The binder covers a largely basic surface that runs from a glycine-rich loop, across a small sheet, to a helix. This surface belongs to a type II toxin-antitoxin system HicA family toxin from Hyphomicrobiales. All structures and binding outcomes here are computed predictions, and none comes from an assay.

Target sequence: MGKTIEKMRANPKADWRIRDVEKACREAGAKFAAPPGGGSHFYVKMDGKRDRLTVPAHKPIKPHYIRQLIRYLQNPDTEL

Starting design, a 78-residue minibinder: GEMSDYEEKKLKKKLKQLKELAERKGKLSKKLSEKIIKLENLFEEKGVDEEKAYDLFTDIEDLMDDEGIDVDEVFENQ

Modelled complex:
């Protein structure tokens, strides 16, 4: 369990920024990438999962995106 | 770039679920409806622009969140 994800789970409403998402991904072994053409959405991809997650780079990132990130990183394939 | 068929299908499904949620909550406002229609129209085009699609989808989620709709209900029902 990554240290950043634990903090996010304890307080999704904290001032989480896109760099915190990158850190959580790094700790979980997930890929983290900016869109190739520029833009405000980042992509998270975990090896072994079919689906990727998109995260908007809001300041701060709204809690529902933080909760979606936690679900994505901690669960086996959670997409339909 | 162009959105893949798989990602487009996924996003269409999520959009349908969000629209249904807003309808159930009685909070399908004019502004929200207009954004949903814009994204639905985008899906009818040849070669869906991926960034534009995600920008519209994020606007929809944000409008719903601003109205007090818990968009996580869509993901928790999966």
């Amino acid at each position: 369990m990554g240290k950043t994800i634990e903090k996010m789970r304890a307080n999704p409403k904290a001032d989480w920024r896109i760099r915190d998402v990158e850190k959580a991904c790094r700790e979980a072994g997930a890929k983290f990438a900016a869109p190739p053409g520029g833009g405000s959405h980042f992509y998270v991809k975990m090896d072994g999962k079919r689906d990727r997650l998109t995260v908007p780079a809001h300041k701060p990132i709204k809690p529902h995106y933080i909760r979606q990130l936690i679900r994505y990183l901690q669960n086996p394939d959670t997409e339909l | 770039g162009e959105m893949s068929d798989y990602e487009e299908k996924k996003l269409k499904k999520k959009l349908k679920q969000l629209k249904e949620l807003a309808e159930r909550k009685g909070k399908l406002s004019k502004k929200l409806s207009e954004k949903i229609i814009k994204l639905e129209n985008l899906f009818e085009e040849k070669g869906v622009d991926e960034e534009k699609a995600y920008d519209l989808f994020t606007d929809i989620e944000d409008l719903m969140d601003d109205e007090g709709i818990d968009v996580d209900e869509v993901f928790e029902n999966q």

Binder helix 3 supplies most of the starting interface, from E50 beside target R52 to D66 beside target K62. Helix 1 meets the target loop R50 to R52, and helix 4 lies against target H64, R67, Q68 and R71. Each step alters the current lead, meaning the best design so far, which at first is the starting design. Residues belong to the binder unless marked as the target's.

## Step 1: F75L

For binding to the target, F75L is predicted to be neutral. F75, in helix 4, rests against target Q68, which the smaller leucine hardly reaches. Elsewhere, E51 gains a hydrogen bond to target Y43 and D72 packs against target R71, possibly offsetting the loss. The lead keeps F75.

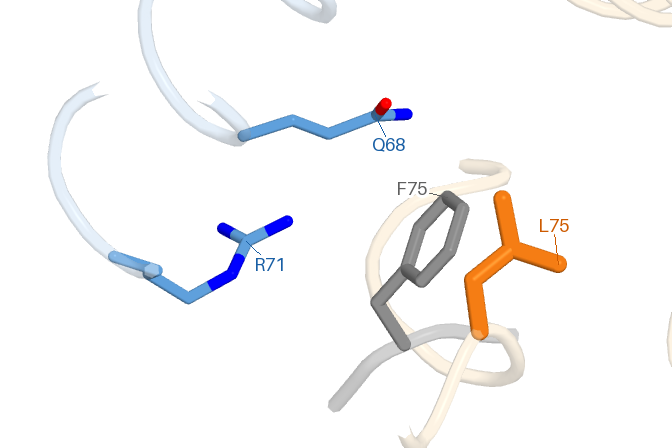
F75L beside target Q68 and R71, with the old side chain gray, the new one orange and target residues blue. Each close-up shows one of several predicted models, with close polar atoms joined by dashes; a bond that most other predictions lack is treated as absent in the text.

## Step 2: D55E and E61R

Compared with the current lead, the D55E and E61R variant is judged equivalent in predicted binding. In helix 3, D55 hydrogen-bonds to target S40 and H41, while the longer glutamate only grazes that histidine. R61 trades a hydrogen bond to target Y65 for bonds to target H64 and Q68, and lies against target H64 and Y65. D62 loses its salt bridge to target K62. Gains and losses may cancel, and neither substitution is kept.

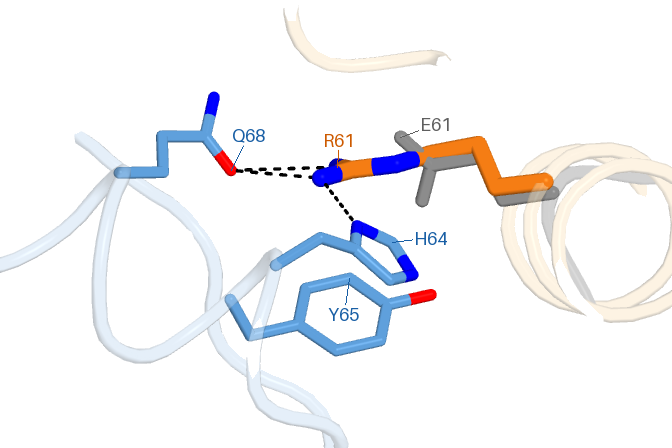
E61R with target H64, Y65 and Q68.

## Step 3: K14R and E76Q

K14R and E76Q, placed in the current lead, leave modelled binding where it was. Both are peripheral: R14 in helix 1 picks up a faint contact with target Q68, and Q76 in helix 4 gives up one with target R71. The lead is unchanged.

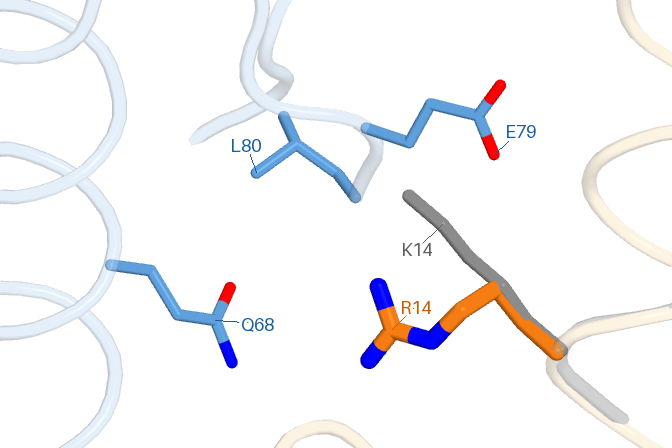
K14R with target Q68, E79 and L80.

## Step 4: Q78K

In silico, the Q78K variant's affinity is on par with the current lead. The binder's last residue brushes target T78 and E79 as glutamine, and only the threonine as lysine. The added charge finds no steady partner, and Q78 stays.

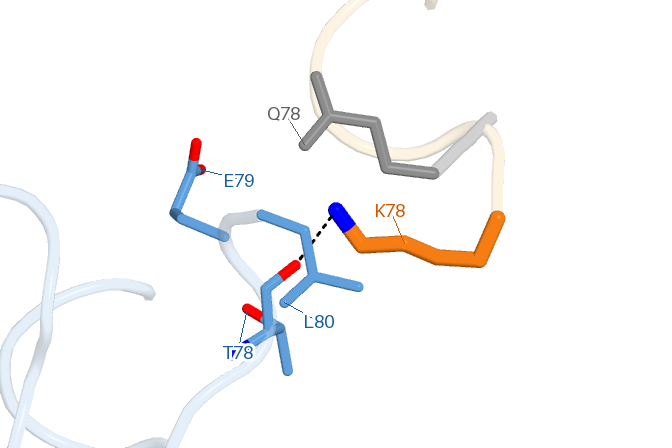
Q78K near target T78, E79 and L80.

## Step 5: Y6Q and T58G

Together, Y6Q and T58G are predicted to underperform the current lead by a wide margin. In the lead, Y6 of helix 1 lies against target R50 and hydrogen-bonds to target D51, while T58 of helix 3 hydrogen-bonds to target H41 and rests on target P56. The variant cannot be placed reliably on the target. Losing an aromatic ring could hurt, as could a helix-loosening glycine, but their effects cannot be separated. Both are dropped.

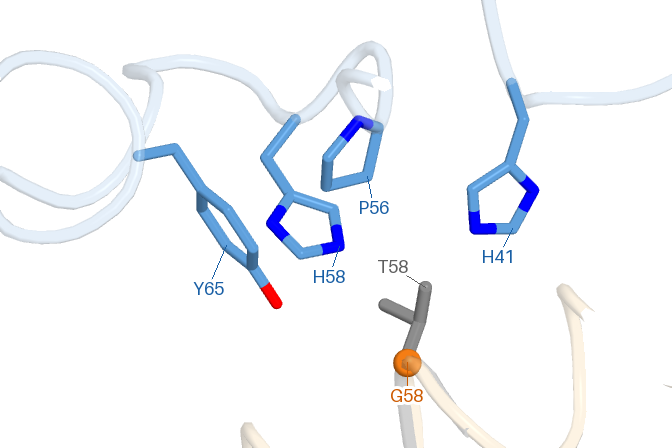
T58G laid onto the earlier design's pose, with target H41, P56, H58 and Y65.

## Step 6: E76I

With E76I, binding is expected to stay level with the current lead. Glutamate and isoleucine alike only skim target R71, suggesting that the negative charge here contributes little. The substitution is not adopted.

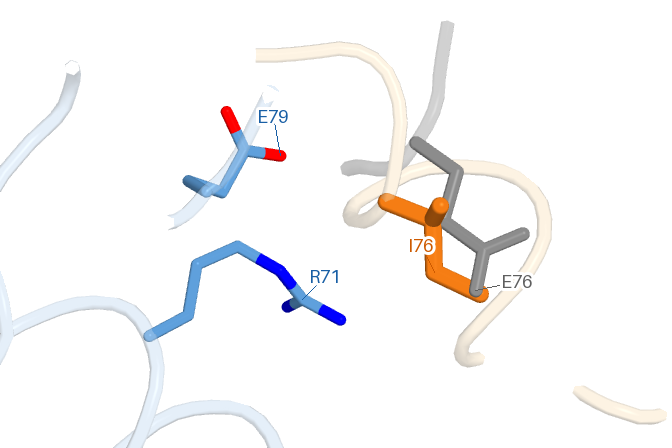
E76I near target R71 and E79.

## Step 7: K13R

K13R is computed to be neutral for binding. This helix 1 position keeps its charge and makes no lasting contact with the target either way. The lead retains lysine.

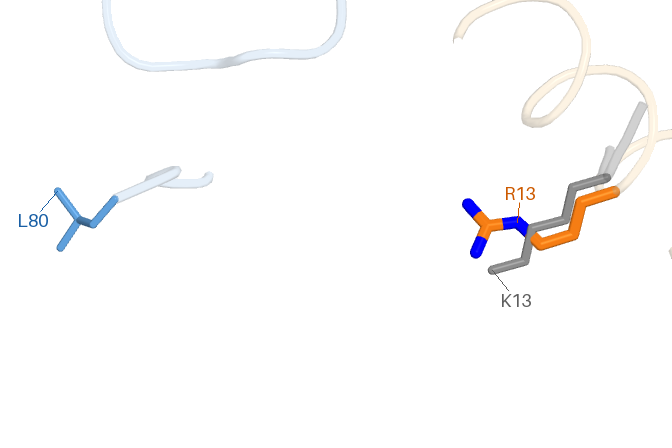
K13R with target L80.

## Step 8: D55W

Set against the current lead, the D55W variant is judged worse in predicted binding. Aspartate hydrogen-bonds to target S40 and H41, where the glycine-rich loop joins a strand. The variant has no dependable bound model, but a bulky indole probably fits poorly here and cannot accept hydrogen bonds as a carboxylate does. D55 stays.

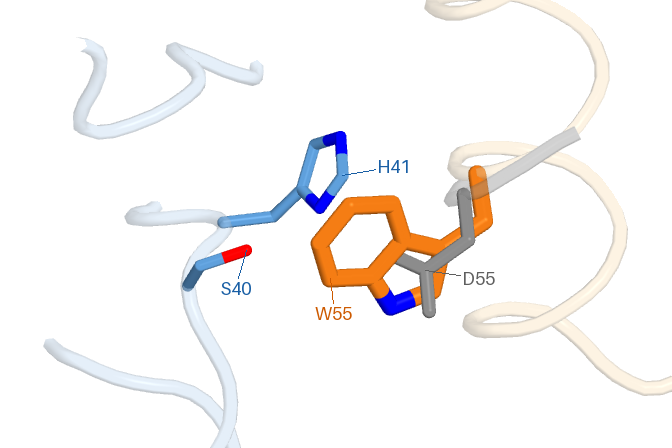
D55W beside target S40 and H41.

## Step 9: K10P and T58K

Introducing K10P and T58K shifts predicted binding very unfavorably. The pair removes the side chains that form a salt bridge with target D51 and touch target H41 and P56, and the resulting arrangement is uncertain. Proline may disrupt helix 1, and lysine may be unwelcome in the middle of a basic surface. Either could be responsible, and neither is kept.

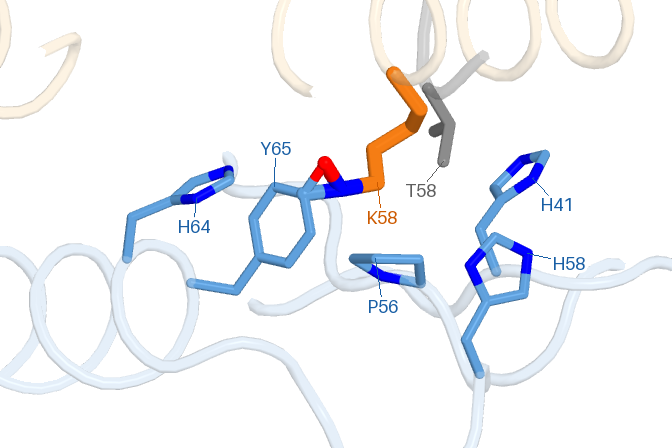
T58K among target H41, P56, H58, H64 and Y65.

## Step 10: T58L and D72Y

The computed affinity of the T58L and D72Y variant declines relative to the current lead. Leucine cannot reproduce threonine's hydrogen bond to target H41, and tyrosine lacks the charge that pairs D72, in helix 4, with target R67 and R71. With two changes and no trustworthy bound structure, the cause remains open. Both are discarded.

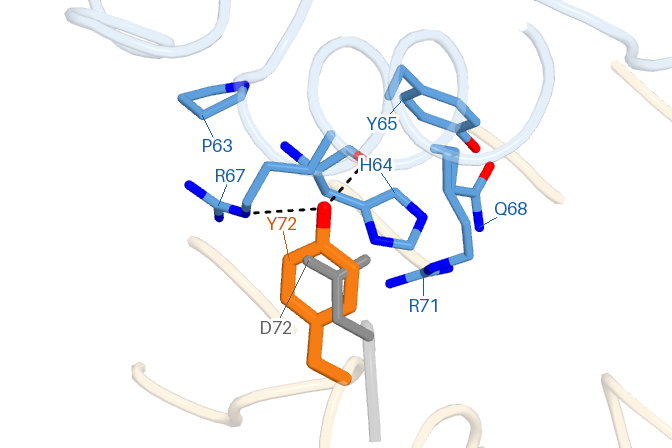
D72Y with target H64, R67, Q68 and R71.

## Step 11: E7D

E7D matches the current lead in predicted binding. The shorter acid in helix 1 no longer packs along target R52 but preserves the salt bridge to it, so the packing appears dispensable. The lead keeps E7.

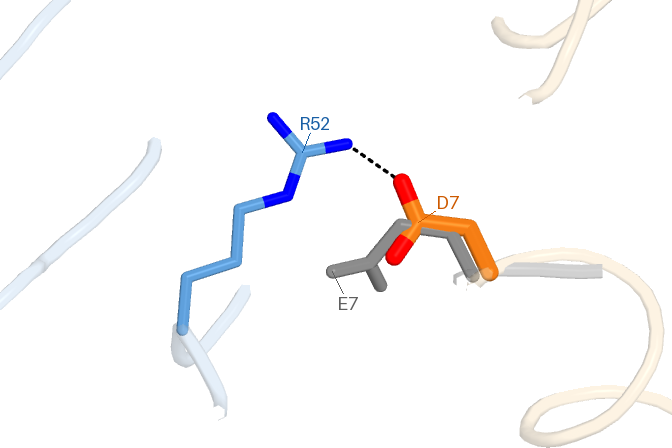
E7D beside target R52.

## Step 12: E7K

With E7K, binding is expected to fall far below that of the current lead. A positive side chain replaces the acid paired with target R52, and no convincing bound arrangement emerges. Since aspartate is tolerated, the likely cause is charge, with attraction turned into repulsion. E7 is retained.

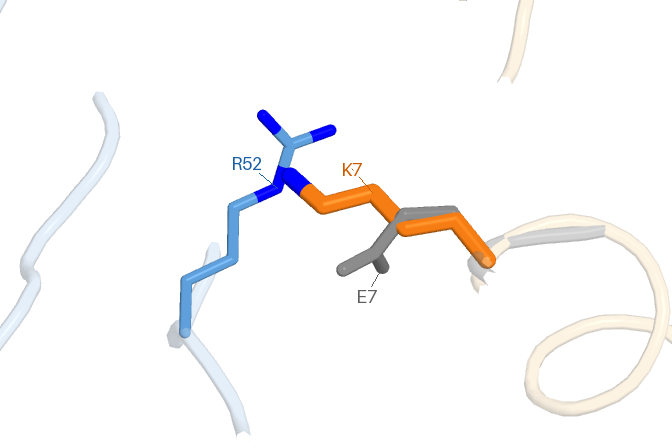
E7K laid onto the earlier design's pose, beside target R52.

## Step 13: T58H and E76L

For binding to the target, T58H with E76L is predicted to be beneficial. Where threonine reaches target H41 and P56, histidine packs against target H41, T54, P56 and Y65. It also hydrogen-bonds to target T54 and makes a backbone hydrogen bond with target Y65. L76, like the glutamate it replaces, has only a glancing contact with target R71.

Nearby, E50 gains a hydrogen bond to target Y43, and E61 switches its bond from target Y65 to target Q68. Y54 loses a backbone hydrogen bond to target H41, and D62 its salt bridge to target K62. A polar ring plausibly suits this partly aromatic patch, although neither substitution is tested alone. Both are carried forward as the current lead.

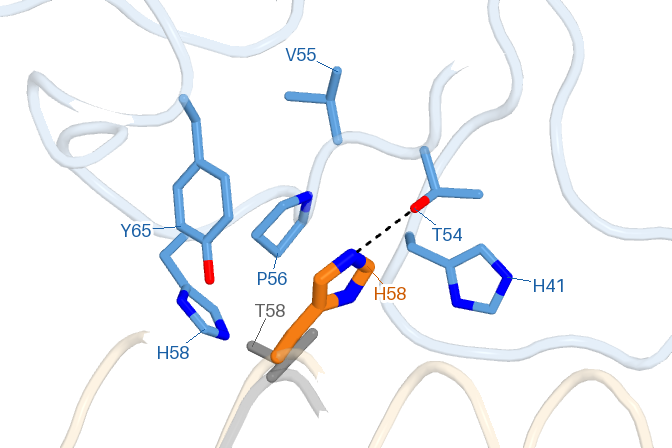
Binder substitution T58H among target H41, T54, P56 and Y65.

## Step 14: E61I

Weighed against the current lead, the E61I variant is judged better in predicted binding. Isoleucine gives up the hydrogen bond to target Q68 but still lies against target H64 and Y65. L76 now settles against target R67 and Q68, while Y6 loses its packing against target D51. A compact nonpolar side chain may suit the two rings better than glutamate or the arginine of step 2. I61 joins the lead.

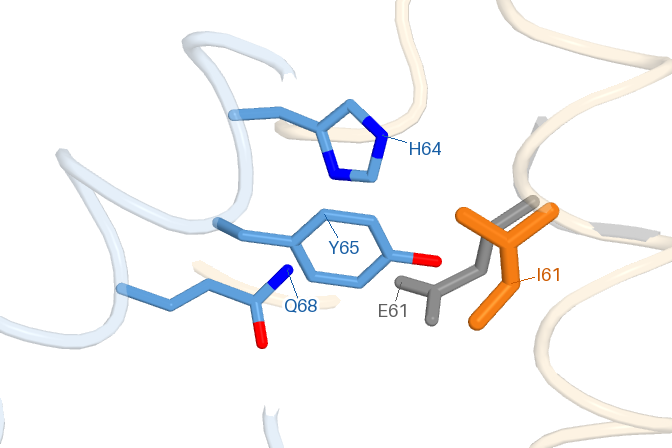
E61I with target H64, Y65 and Q68.

## Step 15: Q78N

Q78N, placed in the current lead, leaves predicted binding unchanged. Glutamine only brushes target R71, and asparagine adds an equally faint touch on target L80. As in step 4, the chain end seems to matter little, and Q78 stays.

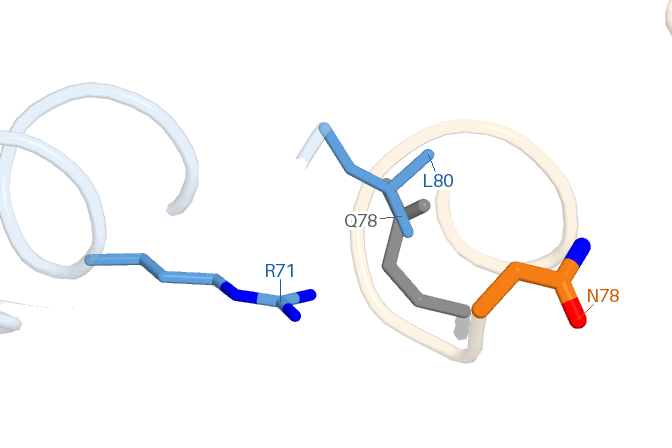
Q78N near target R71 and L80.

## Step 16: K10I

The modelled affinity of the K10I variant is on par with the current lead. Isoleucine loses both the packing and the salt bridge with target D51, and I61 slips off target Y65. The contacts do not explain why this costs nothing, but the outcome suggests that the salt bridge is optional. The lead keeps K10.

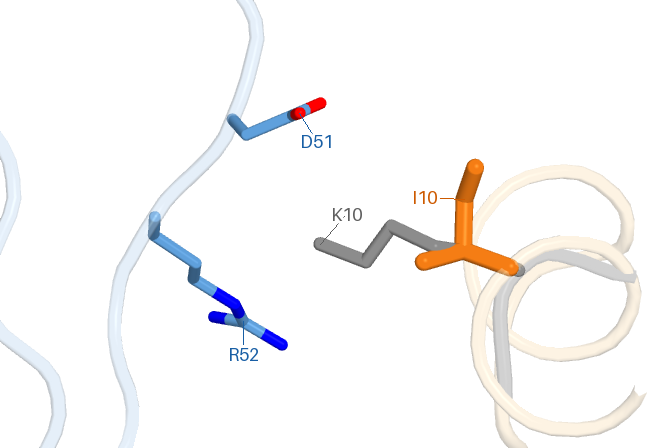
K10I near target D51 and R52.

## Step 17: Q17E and K35L

The pair Q17E and K35L is predicted to match the current lead. These positions, in helices 1 and 2 respectively, hold no stable contact with the target before or after. Neither substitution is taken up.

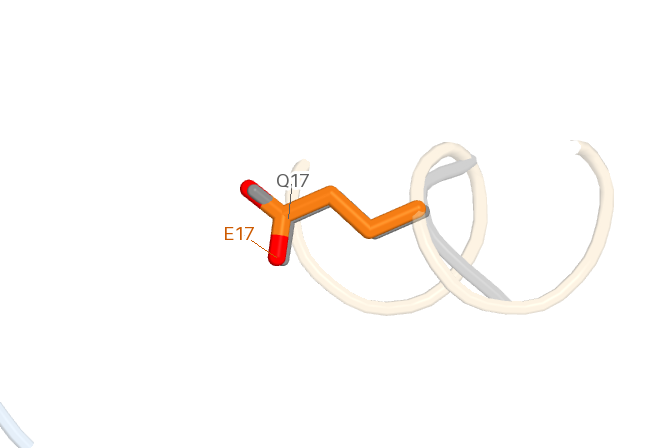
Q17E, with no target residue close enough to be drawn.

## Step 18: E51L

With E51L, binding is expected to increase relative to the current lead. In the lead, this helix 3 glutamate lies against target P35, G37, G38 and H41 without a salt bridge. Leucine touches just target P35 and G38, and binder H58 stops packing against target T54. The gain may therefore reflect better-matched chemistry: a nonpolar side chain can cover proline and glycine without the cost of stripping water from a charge. L51 joins the lead.

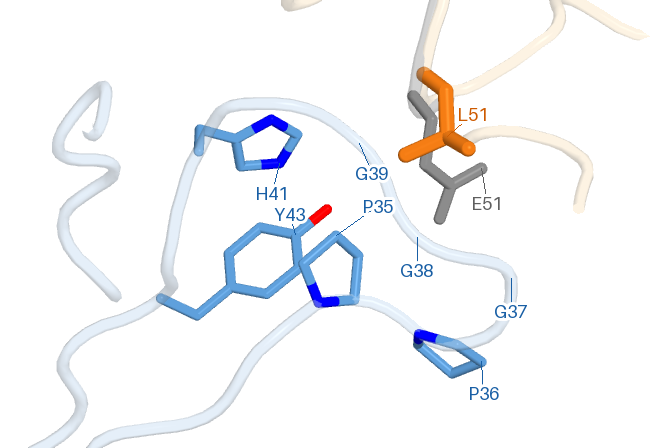
E51L beside the target loop P35 to G39, with target H41 and Y43.

## Step 19: E50R and D65L

E50R with D65L is predicted to be strongly detrimental to binding. In helix 3, E50 hydrogen-bonds to target Y43 and pairs with target R52, whereas arginine loses both interactions and brings two positive charges together. L65 still rests on target K62 and H64 but forfeits the salt bridge to that lysine.

Elsewhere, binder H58 regains packing against target T54, and D72 and F75 gain contacts with target H64. I61 leaves that histidine, and L76 loses a backbone hydrogen bond to target R71. Repulsion at target R52 would echo step 12, but the lost lysine pairing may also contribute. Neither substitution is kept.

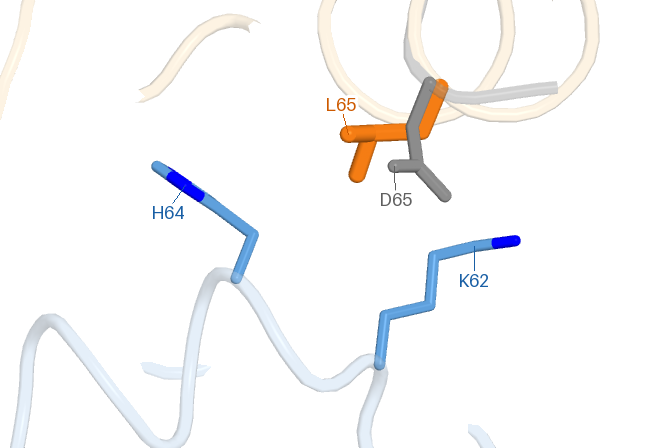
D65L beside target K62 and H64.

## The resulting design

The best design overall carries E51L, T58H, E61I and E76L. Its predicted binding is far better than that of the starting design, and its interface is modelled with confidence.

Final sequence: GEMSDYEEKKLKKKLKQLKELAERKGKLSKKLSEKIIKLENLFEEKGVDELKAYDLFHDIIDLMDDEGIDVDEVFLNQ

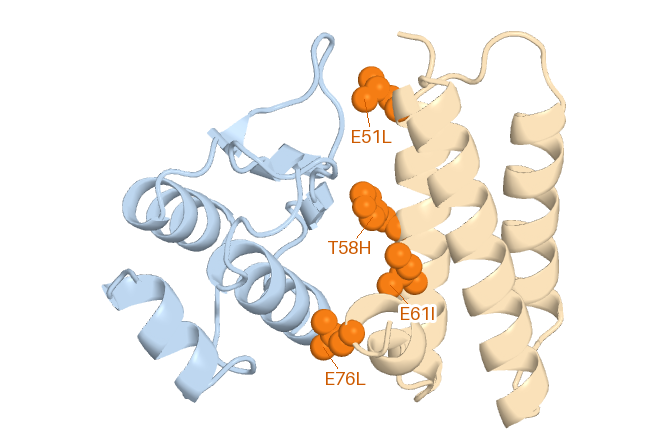
The whole final complex, with the target pale blue, the binder pale orange and the side chains that differ from the start as orange spheres.

## What this target wants from a binder

The predictions favor a central helix that covers the target's rings and prolines with aromatic or nonpolar side chains. Leucine suits position 51, against target P35 and G38, and isoleucine suits position 61, against target H64. Between them, Y54 (never varied) covers target H41, Y43 and T54, and H58 combines ring packing with a hydrogen bond to target T54. The benefit of H58 is seen only together with L76, which ends up against target R67, Q68 and R71.

Around this core, the predictions favor acids facing the target's basic residues. The evidence is clearest at position 7, where either glutamate or aspartate serves target R52. E50 pairs with the same arginine, D65 and D66 with target K62, and D72 with target R67, though none is tested alone. A small acid at position 55 fits beside target S40.

The changes to avoid are a positive charge near target R52 and a bulky ring at position 55. Glycine or proline within the contacting helices, and lysine or leucine at position 58, are also suspect, on the evidence of paired substitutions only. The substitutions tried at positions 13, 14, 17, 35 and 78 make little predicted difference.